# Reworking a minibinder against 4-carboxymuconolactone decarboxylase

The target was 4-carboxymuconolactone decarboxylase from Pseudomonadota.

Target sequence: MKSGNELTEYGRTIMEKLEPGLADAVSARLGELDADLPRLITDYAFGAVVGRPGIDLKTREMLTVASLITLGHAQPQLELHMRCAMNVGVTKEELLEIVIQMAIYAGVPACMNAITAYRAALAQSQARQ

Starting binder sequence: SARRERERQQLLDFAAFVERDLPEDDLTPGERNFFDMMAPFADWYADQEQAELEAGGDDPERRRYIAILRRLARRLRELARQ

Structure prediction before any mutation:
Amino acid sequence: MKSGNELTEYGRTIMEKLEPGLADAVSARLGELDADLPRLITDYAFGAVVGRPGIDLKTREMLTVASLITLGHAQPQLELHMRCAMNVGVTKEELLEIVIQMAIYAGVPACMNAITAYRAALAQSQARQ
Amino acid sequence: SARRERERQQLLDFAAFVERDLPEDDLTPGERNFFDMMAPFADWYADQEQAELEAGGDDPERRRYIAILRRLARRLRELARQ
Repeated sequence: MKSGNELTEYGRTIMEKLEPGLADAVSARLGELDADLPRLITDYAFGAVVGRPGIDLKTREMLTVASLITLGHAQPQLELHMRCAMNVGVTKEELLEIVIQMAIYAGVPACMNAITAYRAALAQSQARQ
Repeated sequence: SARRERERQQLLDFAAFVERDLPEDDLTPGERNFFDMMAPFADWYADQEQAELEAGGDDPERRRYIAILRRLARRLRELARQ
């Protein structure tokens, strides 16, 4: 079982695989609201949940993208996680297949709206290269 | 309903994206196929709104929305043919 410091370092490692600078950006943004909030994201969300070995990170990000498309109200988070997915090996073709599949499970309007985030994420990933 | 209003906003946002923000010269075959797949759904949503308009009398906002959806369907077919 990871200690508190080990859990934090592991969570930061996961966040850096998903997007370089993500851990620091989360710390800066949430730390302004409350000093303890960054630890909830780093330690619990990423260290304790997303970092679990039972499903690889590529698969986790594909599930996250599908979940955010279904929710339909978190476009900046959808853009982020589409970038994260590509950073861990999901291809742009695989992302498009996920968007198409959600026409059945999230509804056609949610699927249409997700293409906007998809195009934004592609452009953002190219700019970061 | 809350779901119908969310779907309406999603369709309007997509229509605005297609009209304003989509560069045409980088579309992949997969993206063109996606737009081809979506075009009949835009028409289907317009058909549903047209039926409501005919049942409920004149509604300028609904007529505008129908026109947006029909324009979207035409635009999606154009993008698919690129």

Every structure and binding outcome described here came from computation rather than experiment.

## Step 1: P40L

Relative to the starting design, which served as the first lead, P40L seemed to disfavor complex formation in the model. The binder's P40 sat in helix 2 without any lasting contact with the target, yet with leucine there the binder could no longer be placed reliably. Proline tends to bend a helix, so it may have been setting the angle of nearby interface residues, though the contacts could not show this. Proline stayed.

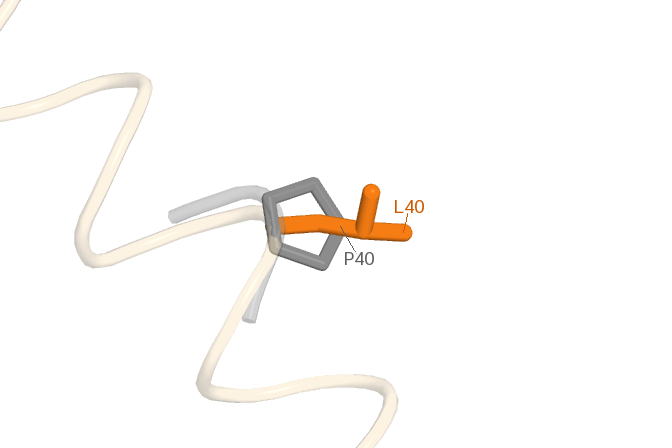
The P40L site, with the old side chain in gray and the new in orange; target residues, blue in these close-ups, are too distant to appear here. Dashes in these pictures mark polar contacts in a single prediction; only those that persist from model to model count as bonds in the text.

## Step 2: Q10E

Bearing Q10E, the binder was predicted to bind with about the same strength. In helix 1, Q10 lay against the target's P109, A110 and N113 and formed a hydrogen bond to the A110 backbone. Glutamate, nearly identical in shape, preserved all of this, and its charge apparently mattered little. The replacement was not kept.

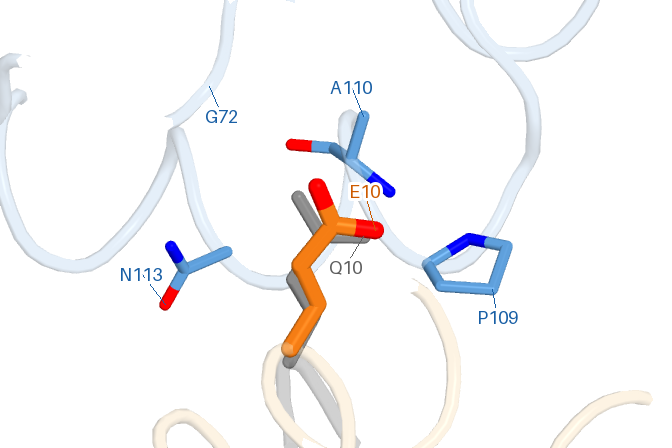
Q10E beside target residues G72, P109, A110 and N113.

## Step 3: L11V and L22F

The model indicated that L11V with L22F strengthened the interface. In helix 1, L11 had touched the target's P109 and M112, whereas the shorter valine reached only P109. In the loop, L22 had rested against the target's R119, which phenylalanine only grazed. The binder's Q10 also left target A110, while the backbone of its D26 gained a hydrogen bond to R119.

That bond may have helped, but the thinner packing offered no explanation for the gain, and neither replacement could be credited alone. Both entered the current lead.

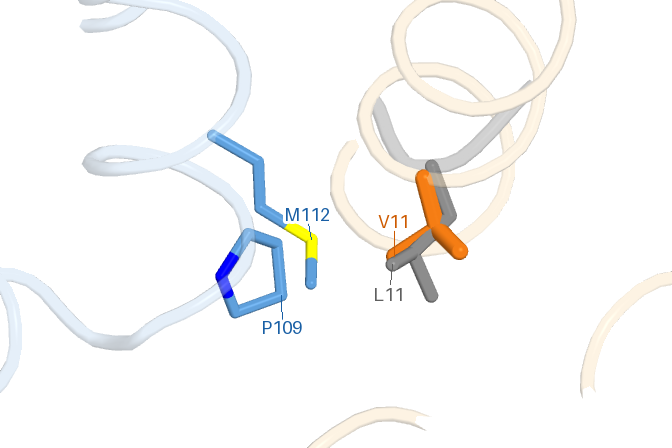
L11V beside target residues P109 and M112.

## Step 4: F14A

F14A was a large predicted loss for binding. The F14 ring had extended from helix 1 onto the target's M112 and I115, and the alanine variant had no dependable bound arrangement. A methyl group covers far less of such a hydrophobic patch, so the replacement probably removed an anchor. The lead retained F14.

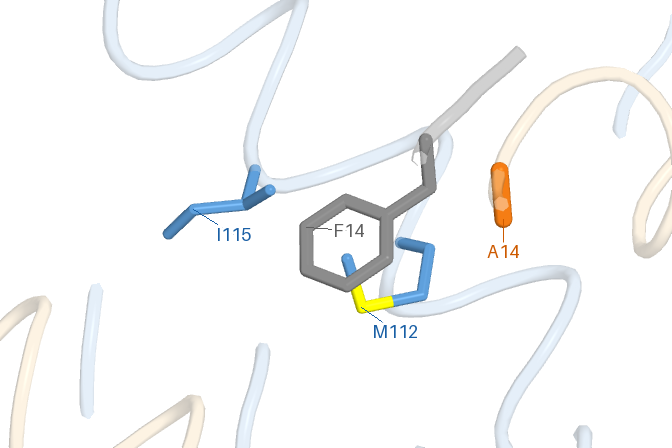
F14A beside target residues M112 and I115.

## Step 5: F34Y

The F34Y variant probably bound more strongly, by the calculation. From helix 2, F34 had contacted the target's V99, I100, C111 and I115. Tyrosine held on to C111 and I115, met L96 instead of V99 and I100, and added a hydrogen bond to the C111 backbone. The binder's F17 also gained contact with I115.

This site appeared to suit a ring tipped with a hydroxyl, since the ring could cover nonpolar side chains while the hydroxyl found a main-chain partner. Y34 was carried forward.

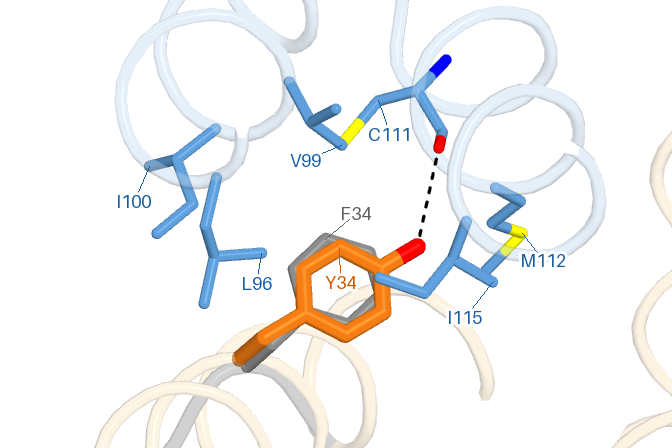
F34Y among target residues L96, V99, I100, C111, M112 and I115.

## Step 6: Y34W and M38Q

Relative to the current lead, Y34W with M38Q was predicted to disfavor complex formation strongly. Y34 had supplied packing and the backbone hydrogen bond at target C111, while M38, one turn along helix 2, had lain against the target's C111 and M112. The variant could not be docked with any certainty.

Tryptophan is bulkier and lacks the hydroxyl, and glutamine brings a polar amide to a greasy surface. Either could have been responsible, and both were dropped.

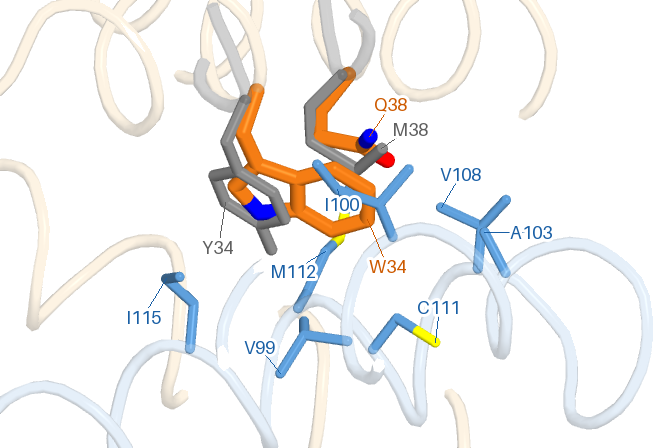
Y34W and M38Q with target residues V99, I100, A103, V108, C111, M112 and I115.

## Step 7: W44L

With W44L, the binder was expected to bind more strongly. Neither residue at this helix 2 position made a persistent contact with the target, and the hydrogen bond from the binder's D26 to target R119 disappeared. The contacts therefore did not explain the gain, although a smaller side chain might have let the binder's helices settle differently. L44 joined the lead.

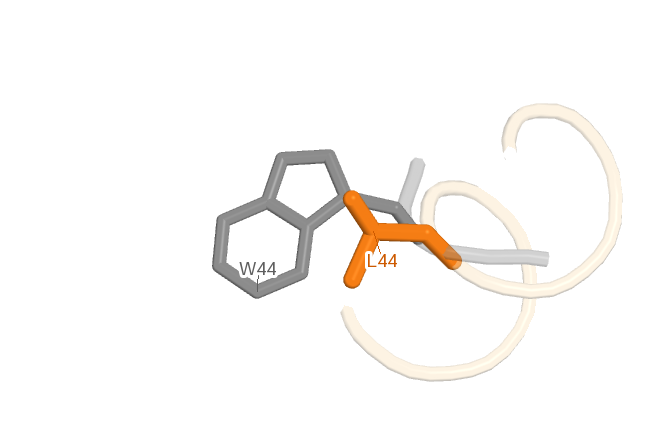
The W44L site, with no target residue near enough to draw.

## Step 8: R20H, P23D and L27I

According to the model, R20H, P23D and L27I together strengthened the interface. Position 20 in helix 1 stayed clear of the target, and loop position 27 only brushed the target's R119 before and after. P23 had made no regular contact, but D23 formed a hydrogen bond to R119 through its backbone. The binder's E31 meanwhile lost its packing against that arginine.

Replacing proline frees the backbone, which may have helped the loop meet R119, but no variant separated the replacements. All three were kept.

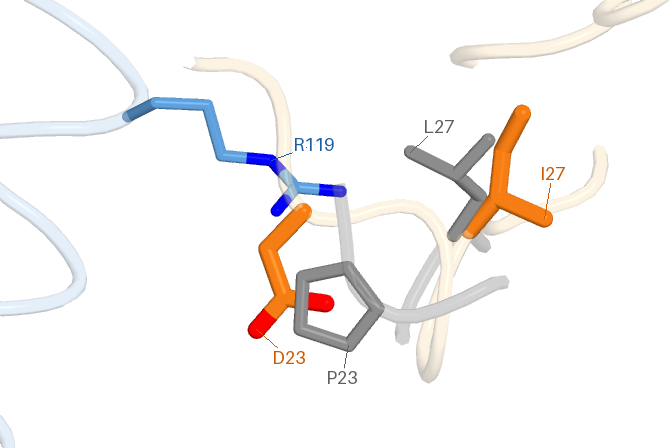
P23D and L27I near target residue R119.

## Step 9: M37L

M37L was roughly neutral for predicted binding. Methionine and leucine both reached from helix 2 to the target's I100, suggesting that either medium-sized hydrophobic side chain could cover it. The lead kept M37.

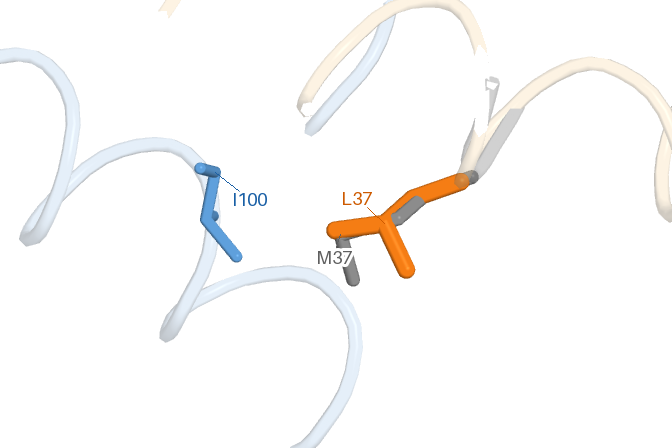
M37L beside target residue I100.

## Step 10: F17W

The F17W variant was computed to bind about as strongly as the current lead. F17 in helix 1 lay across the target's I115, T116 and R119, and tryptophan met the same residues. There seemed to be room for a larger ring but no reward for it, and F17 remained.

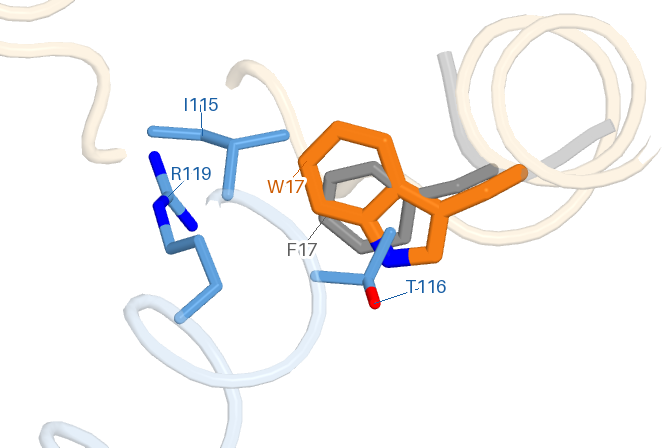
F17W against target residues I115, T116 and R119.

## Step 11: F17M, E31A and F41R

Compared with the current lead, F17M, E31A and F41R together seemed to disfavor the modelled complex severely. Besides the F17 contacts, the lead had E31 touching the target's Y118 and forming a salt bridge with R119, and F41 covering the target's V108, both from helix 2. No credible binding mode emerged for the variant.

The replacements removed the ring at 17, deleted the acid facing R119 and put a charge where a ring had met valine. Their effects could not be separated here, and none was retained.

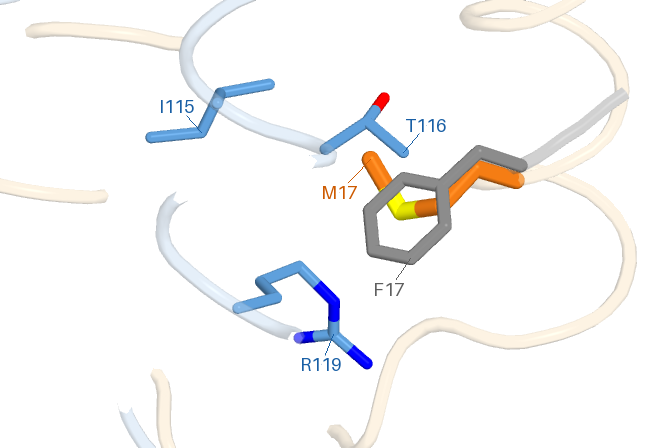
F17M with target residues I115, T116 and R119.

## Step 12: F14L, F17N and A42R

Carrying F14L, F17N and A42R, the binder was predicted to bind far less strongly. F14 and F17 had together covered the target's M112, I115, T116 and R119, while A42 in helix 2 had been just within reach of M112. The variant's position on the target was left unresolved.

Losing both rings plausibly stripped helix 1 of much of its hydrophobic face, and arginine may have crowded M112. The lead was unchanged.

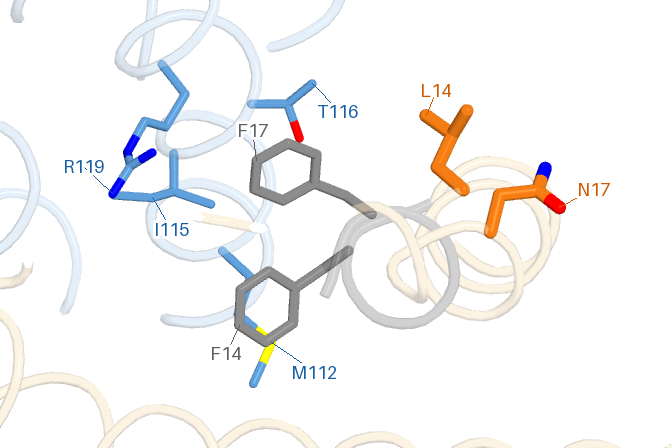
F14L and F17N, with the variant laid onto the earlier design's pose, near target residues M112, I115, T116 and R119.

## Step 13: Q10I and Y45R

In the model, Q10I with Y45R greatly weakened the interface. Isoleucine preserved the contacts of Q10 with the target's P109 and N113. Y45 in helix 2 had rested on the target's V108 and P109, but arginine found no stable partner. The loosening spread, as the binder's V11, Y34 and M38 lost contact with target P109, L96 and C111, respectively.

The lost aromatic cover was a plausible cause, although an effect of the β-branched isoleucine on helix 1 could not be excluded. Both were discarded.

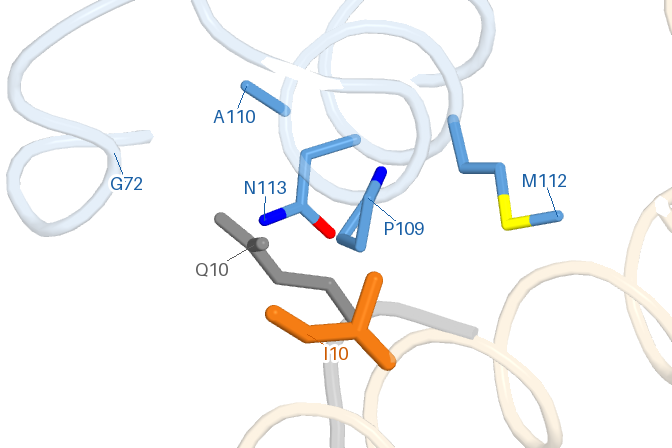
Q10I with target residues G72, P109, A110, M112 and N113.

## Step 14: F22L, E31N and M38F

F22L, E31N and M38F together were a heavy loss for predicted binding. In the lead, F22 had by now settled against the target's R119, E31 paired with that arginine, and M38 fitted against the target's C111 and M112. The variant gave no trustworthy complex.

Asparagine cannot form a salt bridge, leucine offers arginine less surface, and a rigid ring may not fit where methionine can flex. Any of these might have contributed, and none was adopted.

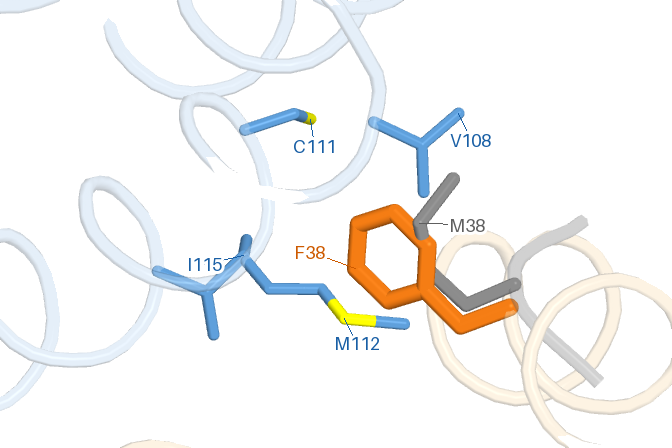
M38F among target residues V108, C111, M112 and I115.

## Step 15: D13G

The D13G variant probably bound about as well, judging from the prediction. Neither side chain arrangement gave this helix 1 position a lasting contact with the target. Glycine usually destabilizes a helix, but no cost was evident here. D13 stayed.

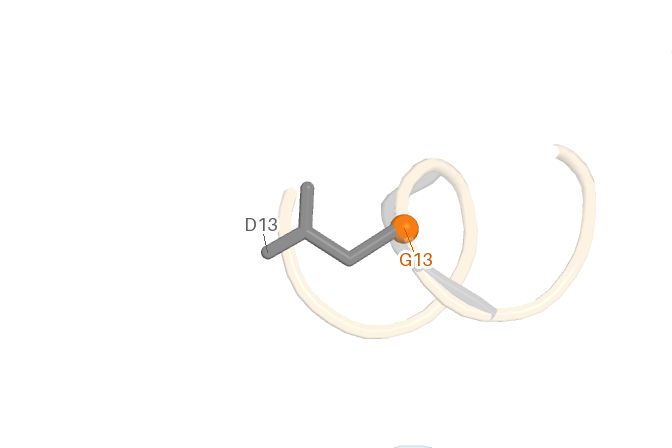
The D13G site, with no target residue within drawing distance.

## Step 16: F17W and M37L

Relative to the current lead, F17W with M37L seemed to leave predicted complex formation unaffected. W17 still spanned the target's I115, T116 and R119, and L37 still met its I100. These conservative replacements were as neutral together as apart, and neither was taken up.

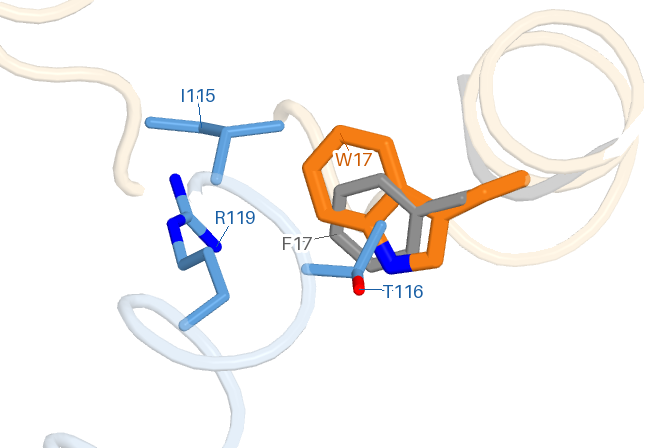
F17W, from the variant with M37L, beside target residues I115, T116 and R119.

## Step 17: F17M

Bearing F17M alone, the binder was computed to bind much less strongly. Methionine retained the target's T116 but lost I115 and R119, and renewed packing of the binder's E31 against R119 did not compensate.

Since tryptophan had been tolerated, this position appeared to need a broad aromatic face rather than hydrophobicity alone. F17M could thus have accounted for much of the loss in step 11. The lead kept F17.

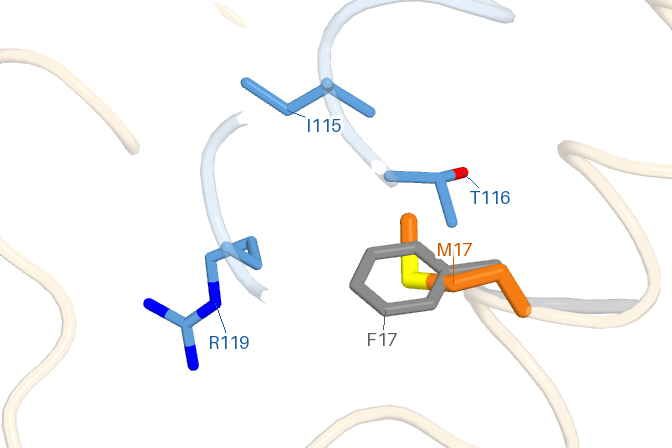
F17M on its own, beside target residues I115, T116 and R119.

## Step 18: F22L and Y34F

The model had F22L with Y34F weakening the interface. L22 made only glancing contact with the target's R119, where F22 had sat firmly. F34 kept the target's I100, C111 and I115 and exchanged L96 for V99, but lost the hydrogen bond to the C111 backbone. The binder's Q10 regained its bond to the backbone of target A110, and E31 its packing on R119.

The result agreed with the benefit of the hydroxyl inferred in step 5, though F22L may have shared the cost. F22 and Y34 remained.

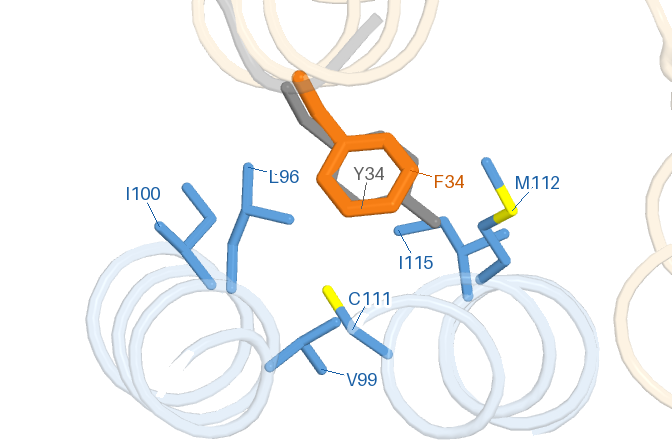
Y34F among target residues L96, V99, I100, C111, M112 and I115.

## Step 19: F17W and P60E

F17W with P60E was essentially neutral for predicted binding. W17 again matched the contacts of F17, and position 60 in helix 3 stayed off the target. The binder's Q10 gained a hydrogen bond to the backbone of target G72, while Y34 lost touch with target I100, with no clear net effect. Neither replacement was kept.

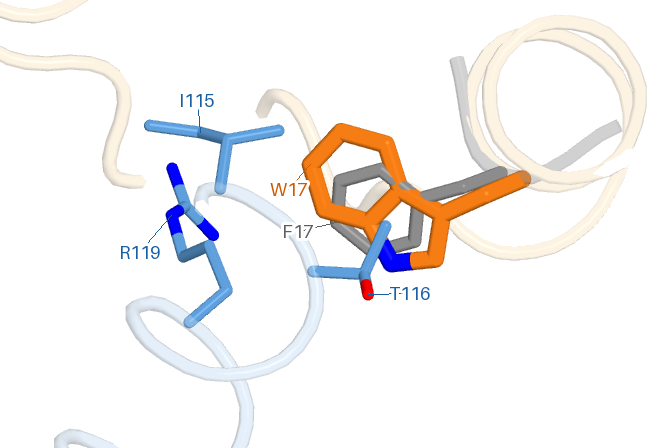
F17W, from the variant with P60E, beside target residues I115, T116 and R119.

## The best design

The best design was the lead established in step 8, carrying L11V, R20H, L22F, P23D, L27I, F34Y and W44L. It was predicted to bind far better than the starting design, with a confidently modelled interface.

Final binder sequence: SARRERERQQVLDFAAFVEHDFDEDDITPGERNYFDMMAPFADLYADQEQAELEAGGDDPERRRYIAILRRLARRLRELARQ

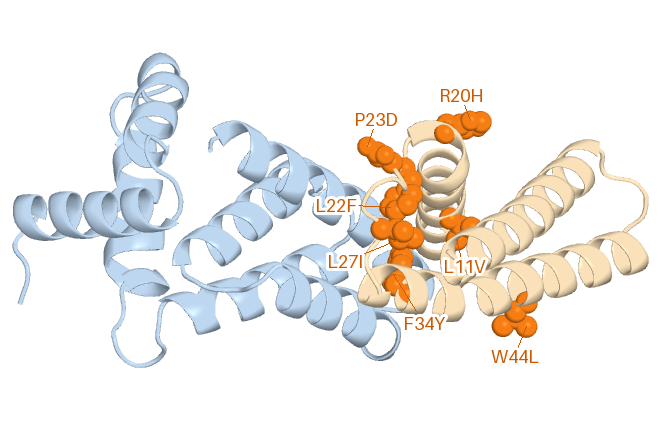
The final complex, with the target in pale blue, the binder in pale orange and side chains that differ from the start as orange spheres.

## What this target wants from a binder

The predictions favored a hydrophobic, largely aromatic face laid along the target from V108 to R119. The clearest evidence came from single replacements. Binder position 14 needed bulk over target M112 and I115, and position 17 needed a ring, phenylalanine or tryptophan, across I115, T116 and R119. At 34, tyrosine was preferred to phenylalanine, probably because it added a hydrogen bond to the C111 backbone. Methionine or leucine served at 37 against I100, and glutamine or glutamate at 10 beside P109 and N113.

Other preferences rested on combined replacements and were less certain. The favored design surrounded target R119 with the F22 ring, the D23 backbone and the E31 carboxylate. It placed flexible M38 against C111 and M112, and covered the V108 and P109 end with F41 and Y45, joined at P109 by E7 and V11.

The predictions argued against alanine at 14 and methionine at 17, and more tentatively against losing the acid at 31, placing glutamine or phenylalanine at 38, or putting arginine in place of the rings at 41 and 45. Positions without direct contact mattered too, since proline was favored over leucine at 40, and leucine over tryptophan at 44.